# Minibinder design against a Neolewinella heavy metal-binding domain-containing protein

The target is a heavy metal-binding domain-containing protein from Neolewinella, possibly a single domain of it.

Target sequence: MLTTTVDQLTTHHITQYLGVVSGSSIIGGEERGLLAAALGAAADGIPAPYERLEREARLRAMDHMRQQAELVGGQAIVGLQIKHELLDASRQITLVLALGTAVKLQGW

Starting minibinder: SDLEAIVKSTISSFTNLYDQAKKVSPELVKTPEFRKKIGRLIKALASLSVVVPEDEVDDISEKILNAVFQ

Backbone model:
């Protein structure tokens, strides 16, 4: 499903705005703890494992958002935002939230 | 109906979130702070949805929240 961060599409005409759709995913404290322990010996080294965990959680959240868009008859999502919210500071549990507006396109 | 579809999808999405959070921390999902945070998120989404009537946002949001935490 076509998804964009801007509130319109230059290649398609939006015929209907269907409303806000969302998806979420959690980065667990255990995953972060294992990553922090692995980086302890190379603390200046490699943020790639954090980036991979965040990227995977973001992709899961976006996939859930697209599923909600399909259920309401959406053909694209505009206005994509990714938000991170700390659910538990002591365990470093983070919510990744994907938000967007589901739309219908001309000719679809 | 579109309203029924959005309600069902939202319950499913937040139940999945609840289950993920429970796997990570069974104690977190028991806290009133977690329930309040999830409730605020559900209410914000319902208030922005074109298919949820403005005067039904609170009732529908509470129905969804109760279904997630049942």
């Amino acid at each position: 499903m076509l998804t964009t961060t801007v509130d319109q599409l230059t290649t398609h005409h939006i015929t209907q705005y269907l409303g806000v759709v969302s998806g979420s995913s959690i980065i667990g404290g255990e995953e972060r703890g294992l990553l922090a322990a692995a980086l302890g010996a190379a603390a200046d080294g490699i943020p790639a494992p954090y980036e991979r965990l965040e990227r995977e959680a973001r992709l899961r959240a976006m996939d859930h958002m697209r599923q909600q868009a399909e259920l309401v008859g959406g053909q694209a999502i505009v206005g994509l935002q990714i938000k991170h919210e700390l659910l538990d500071a002591s365990r470093q549990i983070t919510l990744v939230l994907a938000l967007g507006t589901a739309v219908k396109l001309q000719g679809w | 109906s579109d309203l029924e579809a959005i309600v069902k999808s939202t319950i499913s999405s937040f139940t999945n979130l609840y289950d993920q959070a429970k796997k990570v921390s069974p104690e977190l999902v028991k806290t009133p702070e977690f329930r309040k945070k999830i409730g605020r998120l559900i209410k914000a989404l319902a208030s922005l949805s074109v298919v949820v009537p403005e005067d039904e946002v609170d009732d529908i949001s509470e129905k969804i929240l109760n279904a997630v935490f049942q």

All structures and binding outcomes here are computed predictions, not measurements.

Design 1. As for A46L, the binder ends up with far better predicted binding than the starting design. Position 46, in helix 3, makes no steady target contact as either alanine or leucine. The changes lie elsewhere: binder D2 gains a hydrogen bond to target Q16, S13 gains one to the backbone of target S22, and I6 packs against target G19. Binder L28, L45 and L48 lose their packing on target D88, S22 and V20, respectively. The larger side chain may alter how the helices settle, an indirect effect that the contacts cannot confirm. This design becomes the incumbent, the best so far and the base for further mutations.

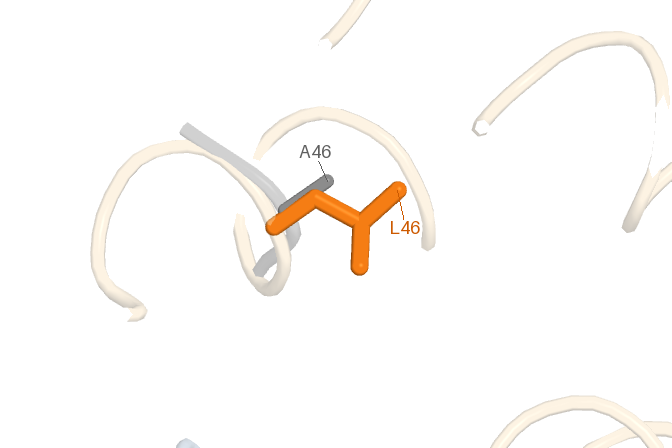
A46L, with the old binder overlaid on the new pose and no target residue near enough to draw; close-ups show the old side chain in gray, the new one in orange and target residues in blue. These views use one predicted model apiece and draw its polar contacts as dashes; the description keeps to bonds found in a majority of the models.

Design 2. For S12Q/A44G, predicted affinity goes up. Binder S12, in helix 1, has no steady target contact, while the longer glutamine just grazes target L71. Position 44, in helix 3, has no steady contact before or after, and binder Q20 loses its packing on target I26. These small changes do not explain the gain, and neither mutation can be credited alone. Both join A46L in the incumbent.

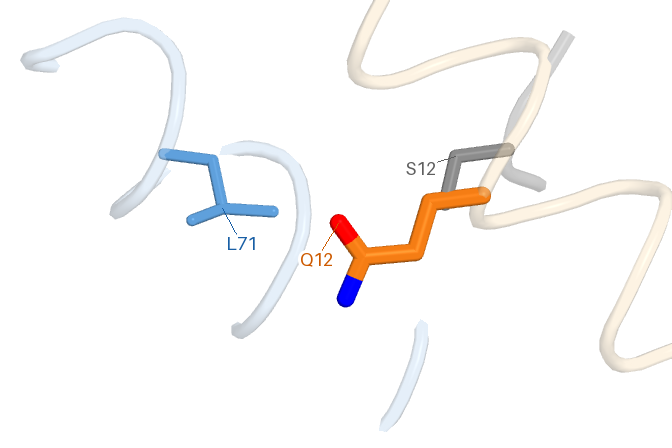
S12Q beside target L71.

Design 3. With V50P, the modelled binder grips the target far worse. V50 sits in the loop after helix 3 and packs against target Y17, whereas proline makes no steady contact. Proline also restricts the backbone, so it may keep the loop from lying along the target strand. A new hydrogen bond from binder S25 to target R91 does not make up the difference. The incumbent keeps V50.

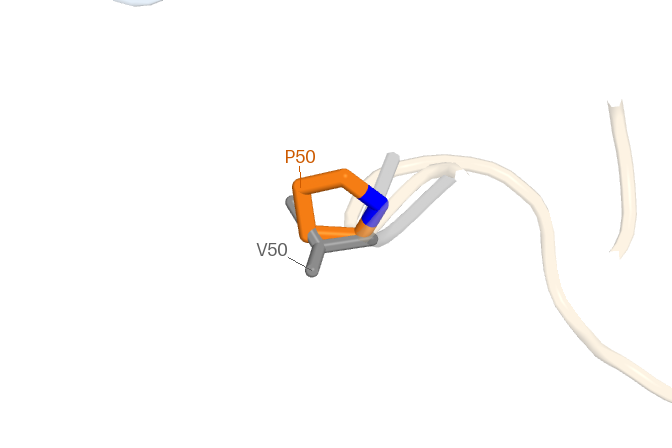
V50P, with the old binder overlaid on the new pose and no target residue near enough to draw.

Design 4. Think of L45Q as an upgrade to predicted binding. The leucine, in helix 3, packs against target V20 and L99. Glutamine gives up L99 but keeps V20 and adds a hydrogen bond to target S22. It plausibly suits this mixed surface because its carbon stem can rest on the valine while its amide pairs with the serine. Elsewhere, binder Q20 regains packing on target I26 as binder L17 loses it, and binder S25 bonds to target R91. The incumbent is now S12Q/A44G/L45Q/A46L.

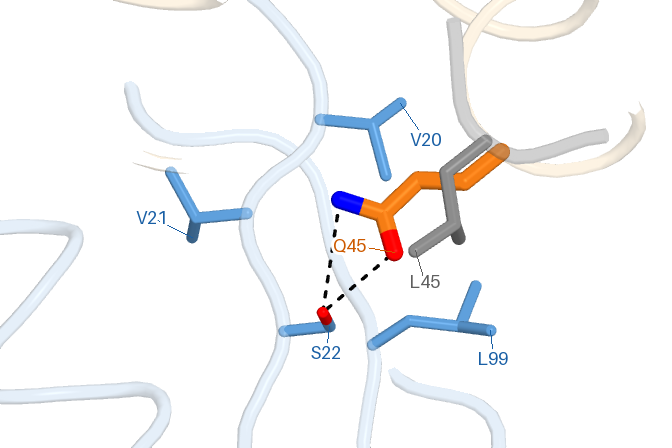
L45Q with target V20, V21, S22 and L99.

Design 5. F34N likely makes the binder far looser than the incumbent. F34, in helix 3, packs against target L87. With asparagine the binder has no reliable modelled pose, so there are no new contacts to examine. A short polar amide is a poor substitute for a phenyl ring against leucine, and the ring may also support the binder's own core. F34 stays.

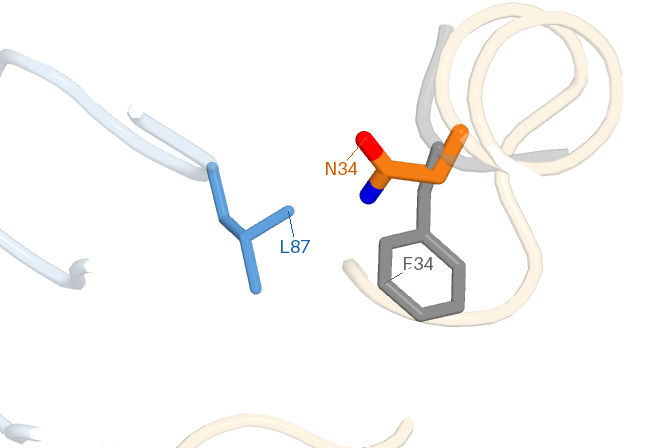
F34N, overlaid on the incumbent's pose, with target L87.

Design 6. As for A21R, the binder is predicted to end up binding far worse. A21, in helix 1, only brushes target I26, and the arginine variant cannot be placed on the target with confidence. A long, charged side chain probably finds neither room nor a comfortable environment near target I26, L87 and I93. A light contact need not mean there is space to fill. The mutation is dropped.

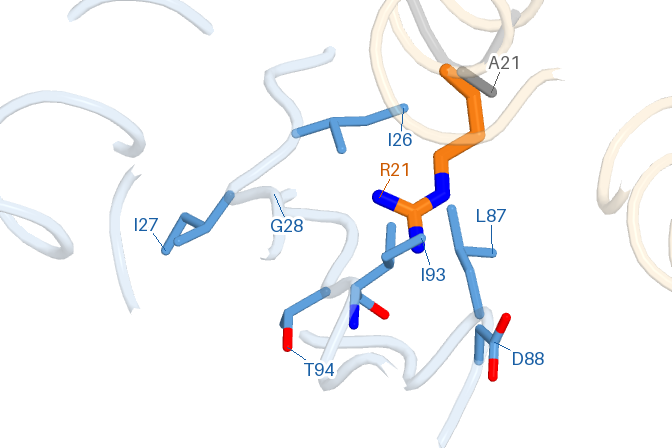
A21R, overlaid on the incumbent's pose, with target I26, I27, G28, L87, D88, I93 and T94.

Design 7. For Q20L, predicted affinity falls sharply. Binder Q20, in helix 1, hydrogen bonds to the backbone of target S24 and I26 and also packs against I26. The leucine variant yields no trustworthy pose. Leucine could supply packing, but its side chain cannot hydrogen bond, which suggests that the amide helps register helix 1 along this strand. The incumbent is unchanged.

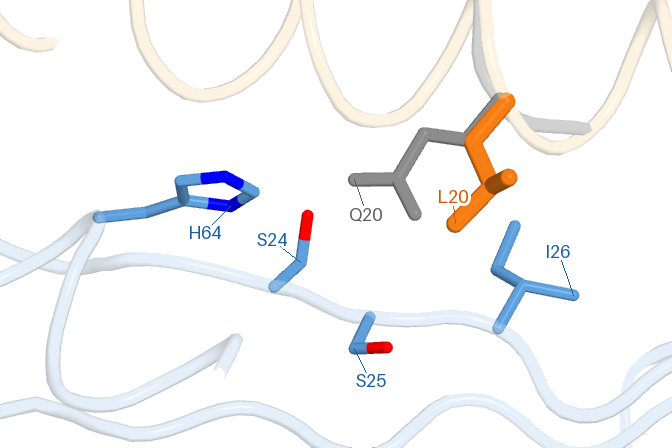
Q20L, overlaid on the incumbent's pose, with target S24, S25, I26 and H64.

Design 8. With Q20R, the binder's predicted grip on the target is far worse. Arginine keeps the hydrogen bond to the backbone of target S24 and adds bonds to the S24 side chain and target H64. However, it loses both the backbone bond and the packing at target I26, and binder S49 loses its bond to the backbone of target V20. Polarity alone seems insufficient: glutamine is shorter, uncharged and able to accept as well as donate hydrogen bonds, which may fit the strand better. Q20 is retained.

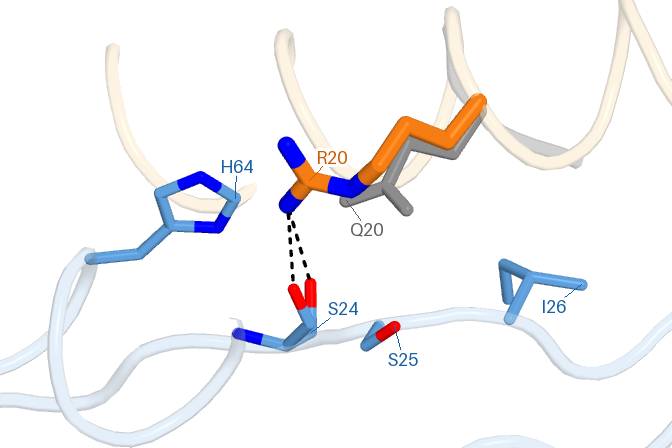
Q20R with target S24, S25, I26 and H64.

Design 9. Think of L17F as a large downgrade to predicted binding. Binder L17, in helix 1, packs against target S24 and L95. Phenylalanine keeps L95, leaves S24 and reaches target E85 and L97. Binder S13, K37 and Q45 pick up contacts with target S22, E85 and L99, respectively. Against that, binder Q20 loses its bond to the backbone of target I26, and binder A5 and L28 come off target V72 and I93. The ring appears to fit only by disturbing the rest of the interface. The incumbent keeps L17.

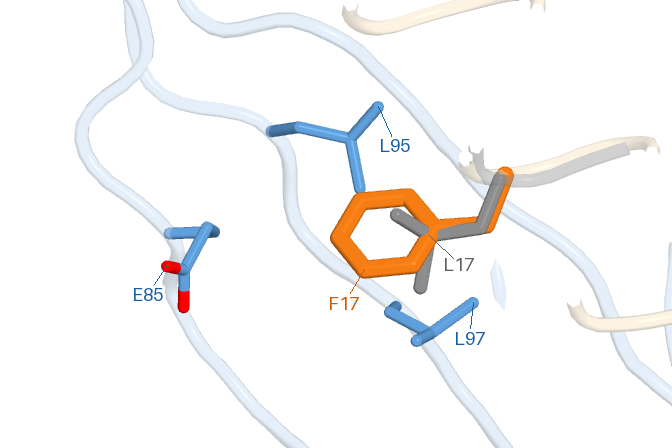
L17F, with the old binder overlaid on the new pose, beside target E85, L95 and L97.

Design 10. Q20A likely makes the binder much looser than the incumbent. Alanine cannot reproduce the glutamine's hydrogen bonds to the backbone of target S24 and I26, and no dependable pose emerges. Since so small a residue is unlikely to clash, this result points to the loss of glutamine's own interactions as the problem. The mutation is not kept.

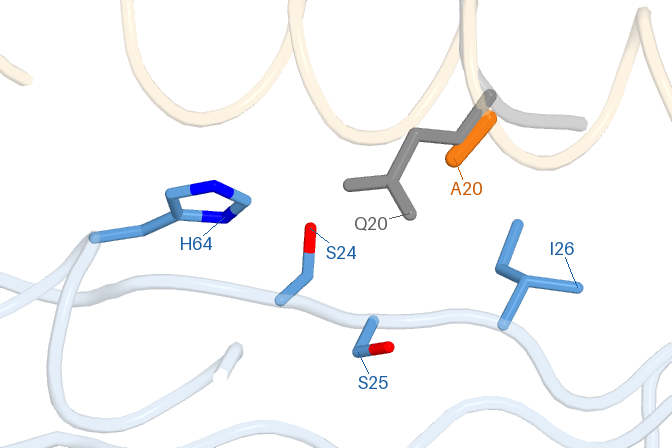
Q20A, overlaid on the incumbent's pose, with target S24, S25, I26 and H64.

Design 11. As for V51Y, the binder ends up with about the same predicted binding as before. V51, in the loop after helix 3, lies in only faint contact with target Y17, L18 and G19. Tyrosine packs against Y17 and L18 and hydrogen bonds to the Y17 backbone. Meanwhile, binder D2 loses its bond to target Q16 and binder A5 loses its packing on target V72. The gains in the loop may be cancelled by the losses at the start of helix 1. The incumbent stands.

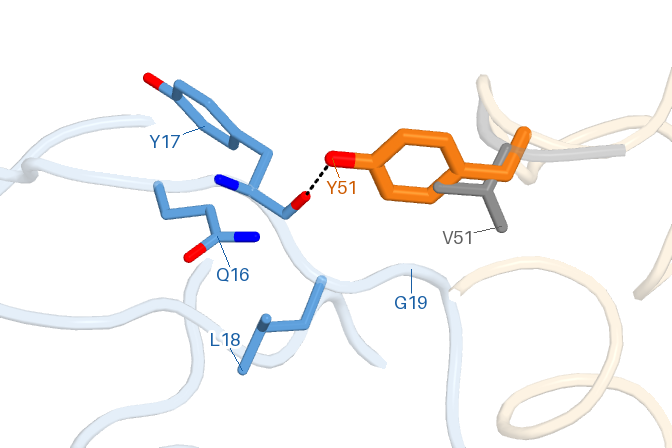
V51Y with target Q16, Y17, L18 and G19.

Design 12. For L17H, predicted affinity is far down. Histidine replaces the leucine that rests on target S24 and L95, and the modelled placement becomes unreliable. Its polar ring is probably a poor partner for L95. Because nonpolar phenylalanine also does badly here, the site seems to favor leucine's branched aliphatic shape as well as its hydrophobicity. L17 remains.

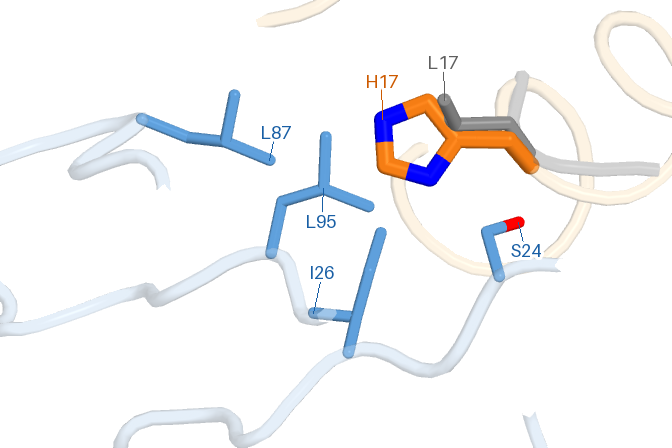
L17H, overlaid on the incumbent's pose, with target S24, I26, L87 and L95.

Design 13. With K37P, this binder is expected to grip the target far worse. K37, in helix 3, forms a salt bridge with target E85 and a hydrogen bond to the backbone of target L86. The proline variant has no convincing pose. Proline can make neither interaction and also tends to break helices, so the cost of the lost contacts cannot be separated from possible damage to the fold. The incumbent keeps K37.

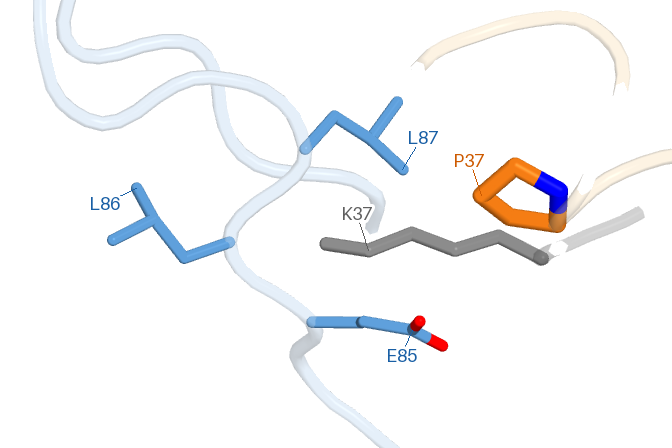
K37P with target E85, L86 and L87.

Design 14. Think of L28F as a major downgrade to computed binding. Binder L28, in helix 2, packs against target L87 and I93. With phenylalanine, the complex cannot be modelled with confidence. The side chain is still hydrophobic, so the likely difficulty is a larger, flatter group in a space that suits leucine. The mutation is discarded.

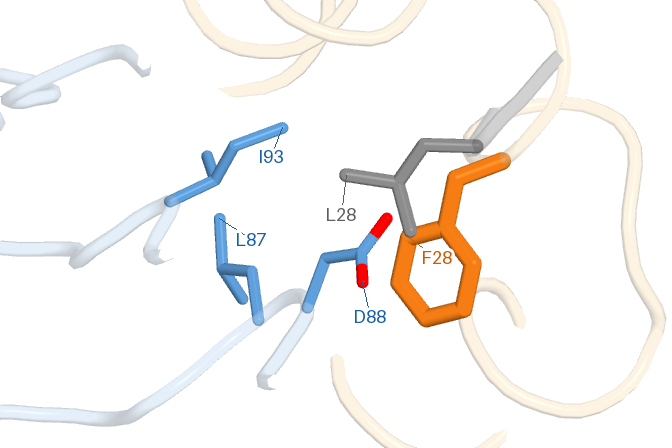
L28F, overlaid on the incumbent's pose, with target L87, D88 and I93.

Design 15. F14N/L17Y likely leaves the binder far looser than the incumbent. Both positions are in helix 1, where binder F14 only skims target S22 and binder L17 packs against target S24 and L95. The double mutant has no reliable pose. Tyrosine is another ring at position 17, consistent with the phenylalanine and histidine results, but F14N could also weaken the binder's hydrophobic core. The blame cannot be assigned to one, and neither is kept.

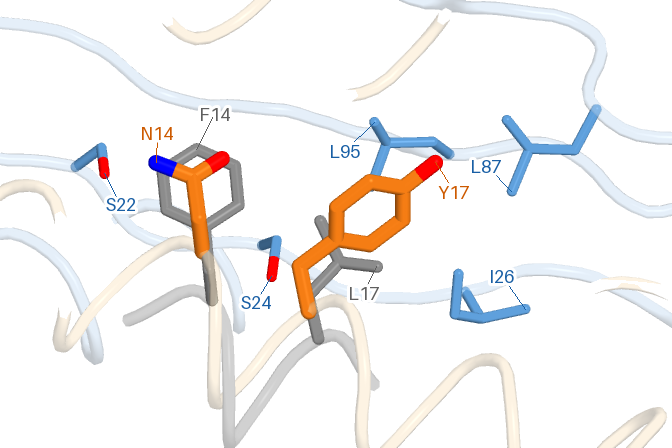
F14N/L17Y with target S22, S24, I26, L87 and L95.

Design 16. As for S9Q/Q20L, the binder ends up binding worse in the prediction. Binder S9, in helix 1, hydrogen bonds to target Q68, whereas glutamine packs on target G19 and bonds to the backbone of target V20. Leucine at binder position 20 keeps the packing on target I26 but loses both backbone bonds. The pose shifts: binder I6 moves from target L18 to Y17, binder T10 and S13 gain contacts with target V20, and binder D2 and A5 lose target Q16 and V72. The drop is smaller than for Q20L alone, so S9Q may partly compensate by supporting another pose, though it is not tested by itself. The incumbent stays.

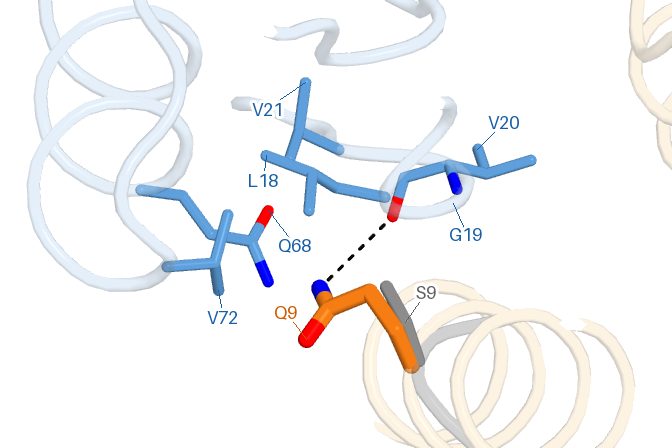
S9Q, with the old binder overlaid on the new pose, beside target L18, G19, V20, V21, Q68 and V72.

Design 17. For N16Y, predicted affinity is about flat. Binder N16, in helix 1, makes only glancing contact with target S24 and H64, and tyrosine packs against H64. Binder Q20 loses its bond to the backbone of target I26, and binder K37 loses its salt bridge with target E85. The ring contact may offset these losses, and the result suggests that neither bond is indispensable by itself. N16Y is not carried forward.

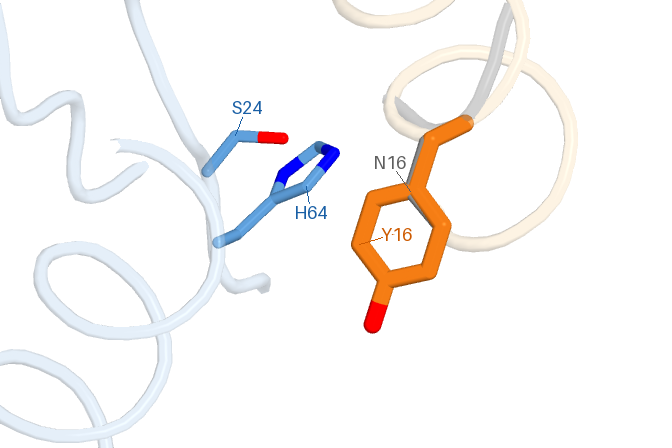
N16Y with target S24 and H64.

Design 18. With F34M, the modelled grip on the target is far worse. Methionine still packs against target L87, as the phenylalanine does, but binder S9 loses its bond to target Q68 and binder L28 loses its packing on target I93. The local contact does not explain the drop. Together with F34N, the result suggests that the bulky, rigid ring helps hold the binder in shape for contacts elsewhere. The incumbent keeps F34.

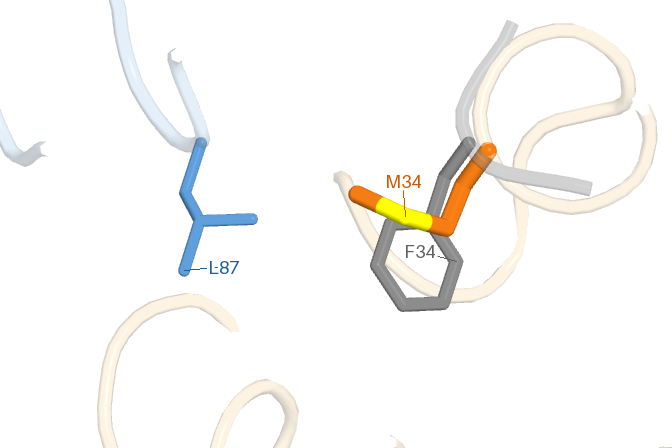
F34M, with the old binder overlaid on the new pose, beside target L87.

The best design overall is design 4, S12Q/A44G/L45Q/A46L. It is predicted to bind far better than the starting design, and its interface is modelled with confidence.

Final sequence: SDLEAIVKSTIQSFTNLYDQAKKVSPELVKTPEFRKKIGRLIKGQLSLSVVVPEDEVDDISEKILNAVFQ

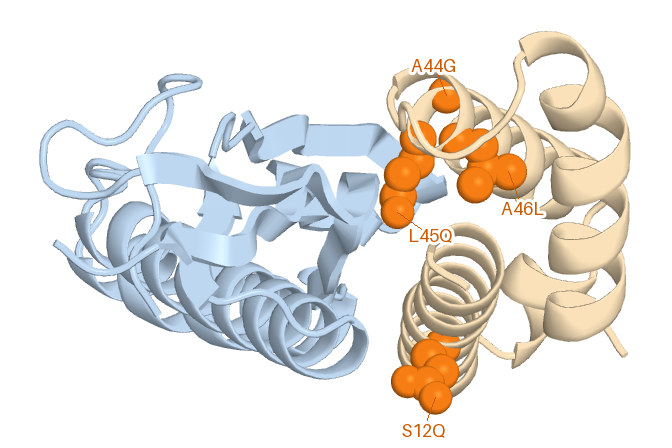
The whole final complex, with the target in pale blue, the binder in pale orange and the side chains that differ from the start as orange spheres.

The predictions favor a binder that combines closely fitted hydrophobic packing with hydrogen bonds to the target's strand backbone. In helix 1, they favor leucine at 17 against target S24 and L95, glutamine at 20 for the backbone of target S24 and I26, and a small residue at 21. Around target L87 and I93, they favor leucine at binder position 28 and phenylalanine at 34. In helix 3, lysine at 37 meets target E85 and L86, and glutamine is preferred to leucine at 45, beside target V20 and S22. Leucine at 46 and the S12Q/A44G pair also help predicted binding, for reasons the contacts leave unclear.

In the final model, binder D2, A5, I6, S9 and Q12 hold the start of helix 1 against target Q16, L18, G19, Q68 and V72. Binder S13 and S49 bond to the backbone of target S22 and V20, while binder V24 packs on target G28 and I93 and binder S25 bonds to target R91. Most of these supporting positions are untested.

The predictions argue against rings at binder positions 17 and 28, arginine at 21, proline at 37 or 50, and every replacement tried at 20 and 34. Tyrosine at 16 or 51 is tolerated without a predicted gain. An added contact should be weighed against what the rest of the interface gives up to make it.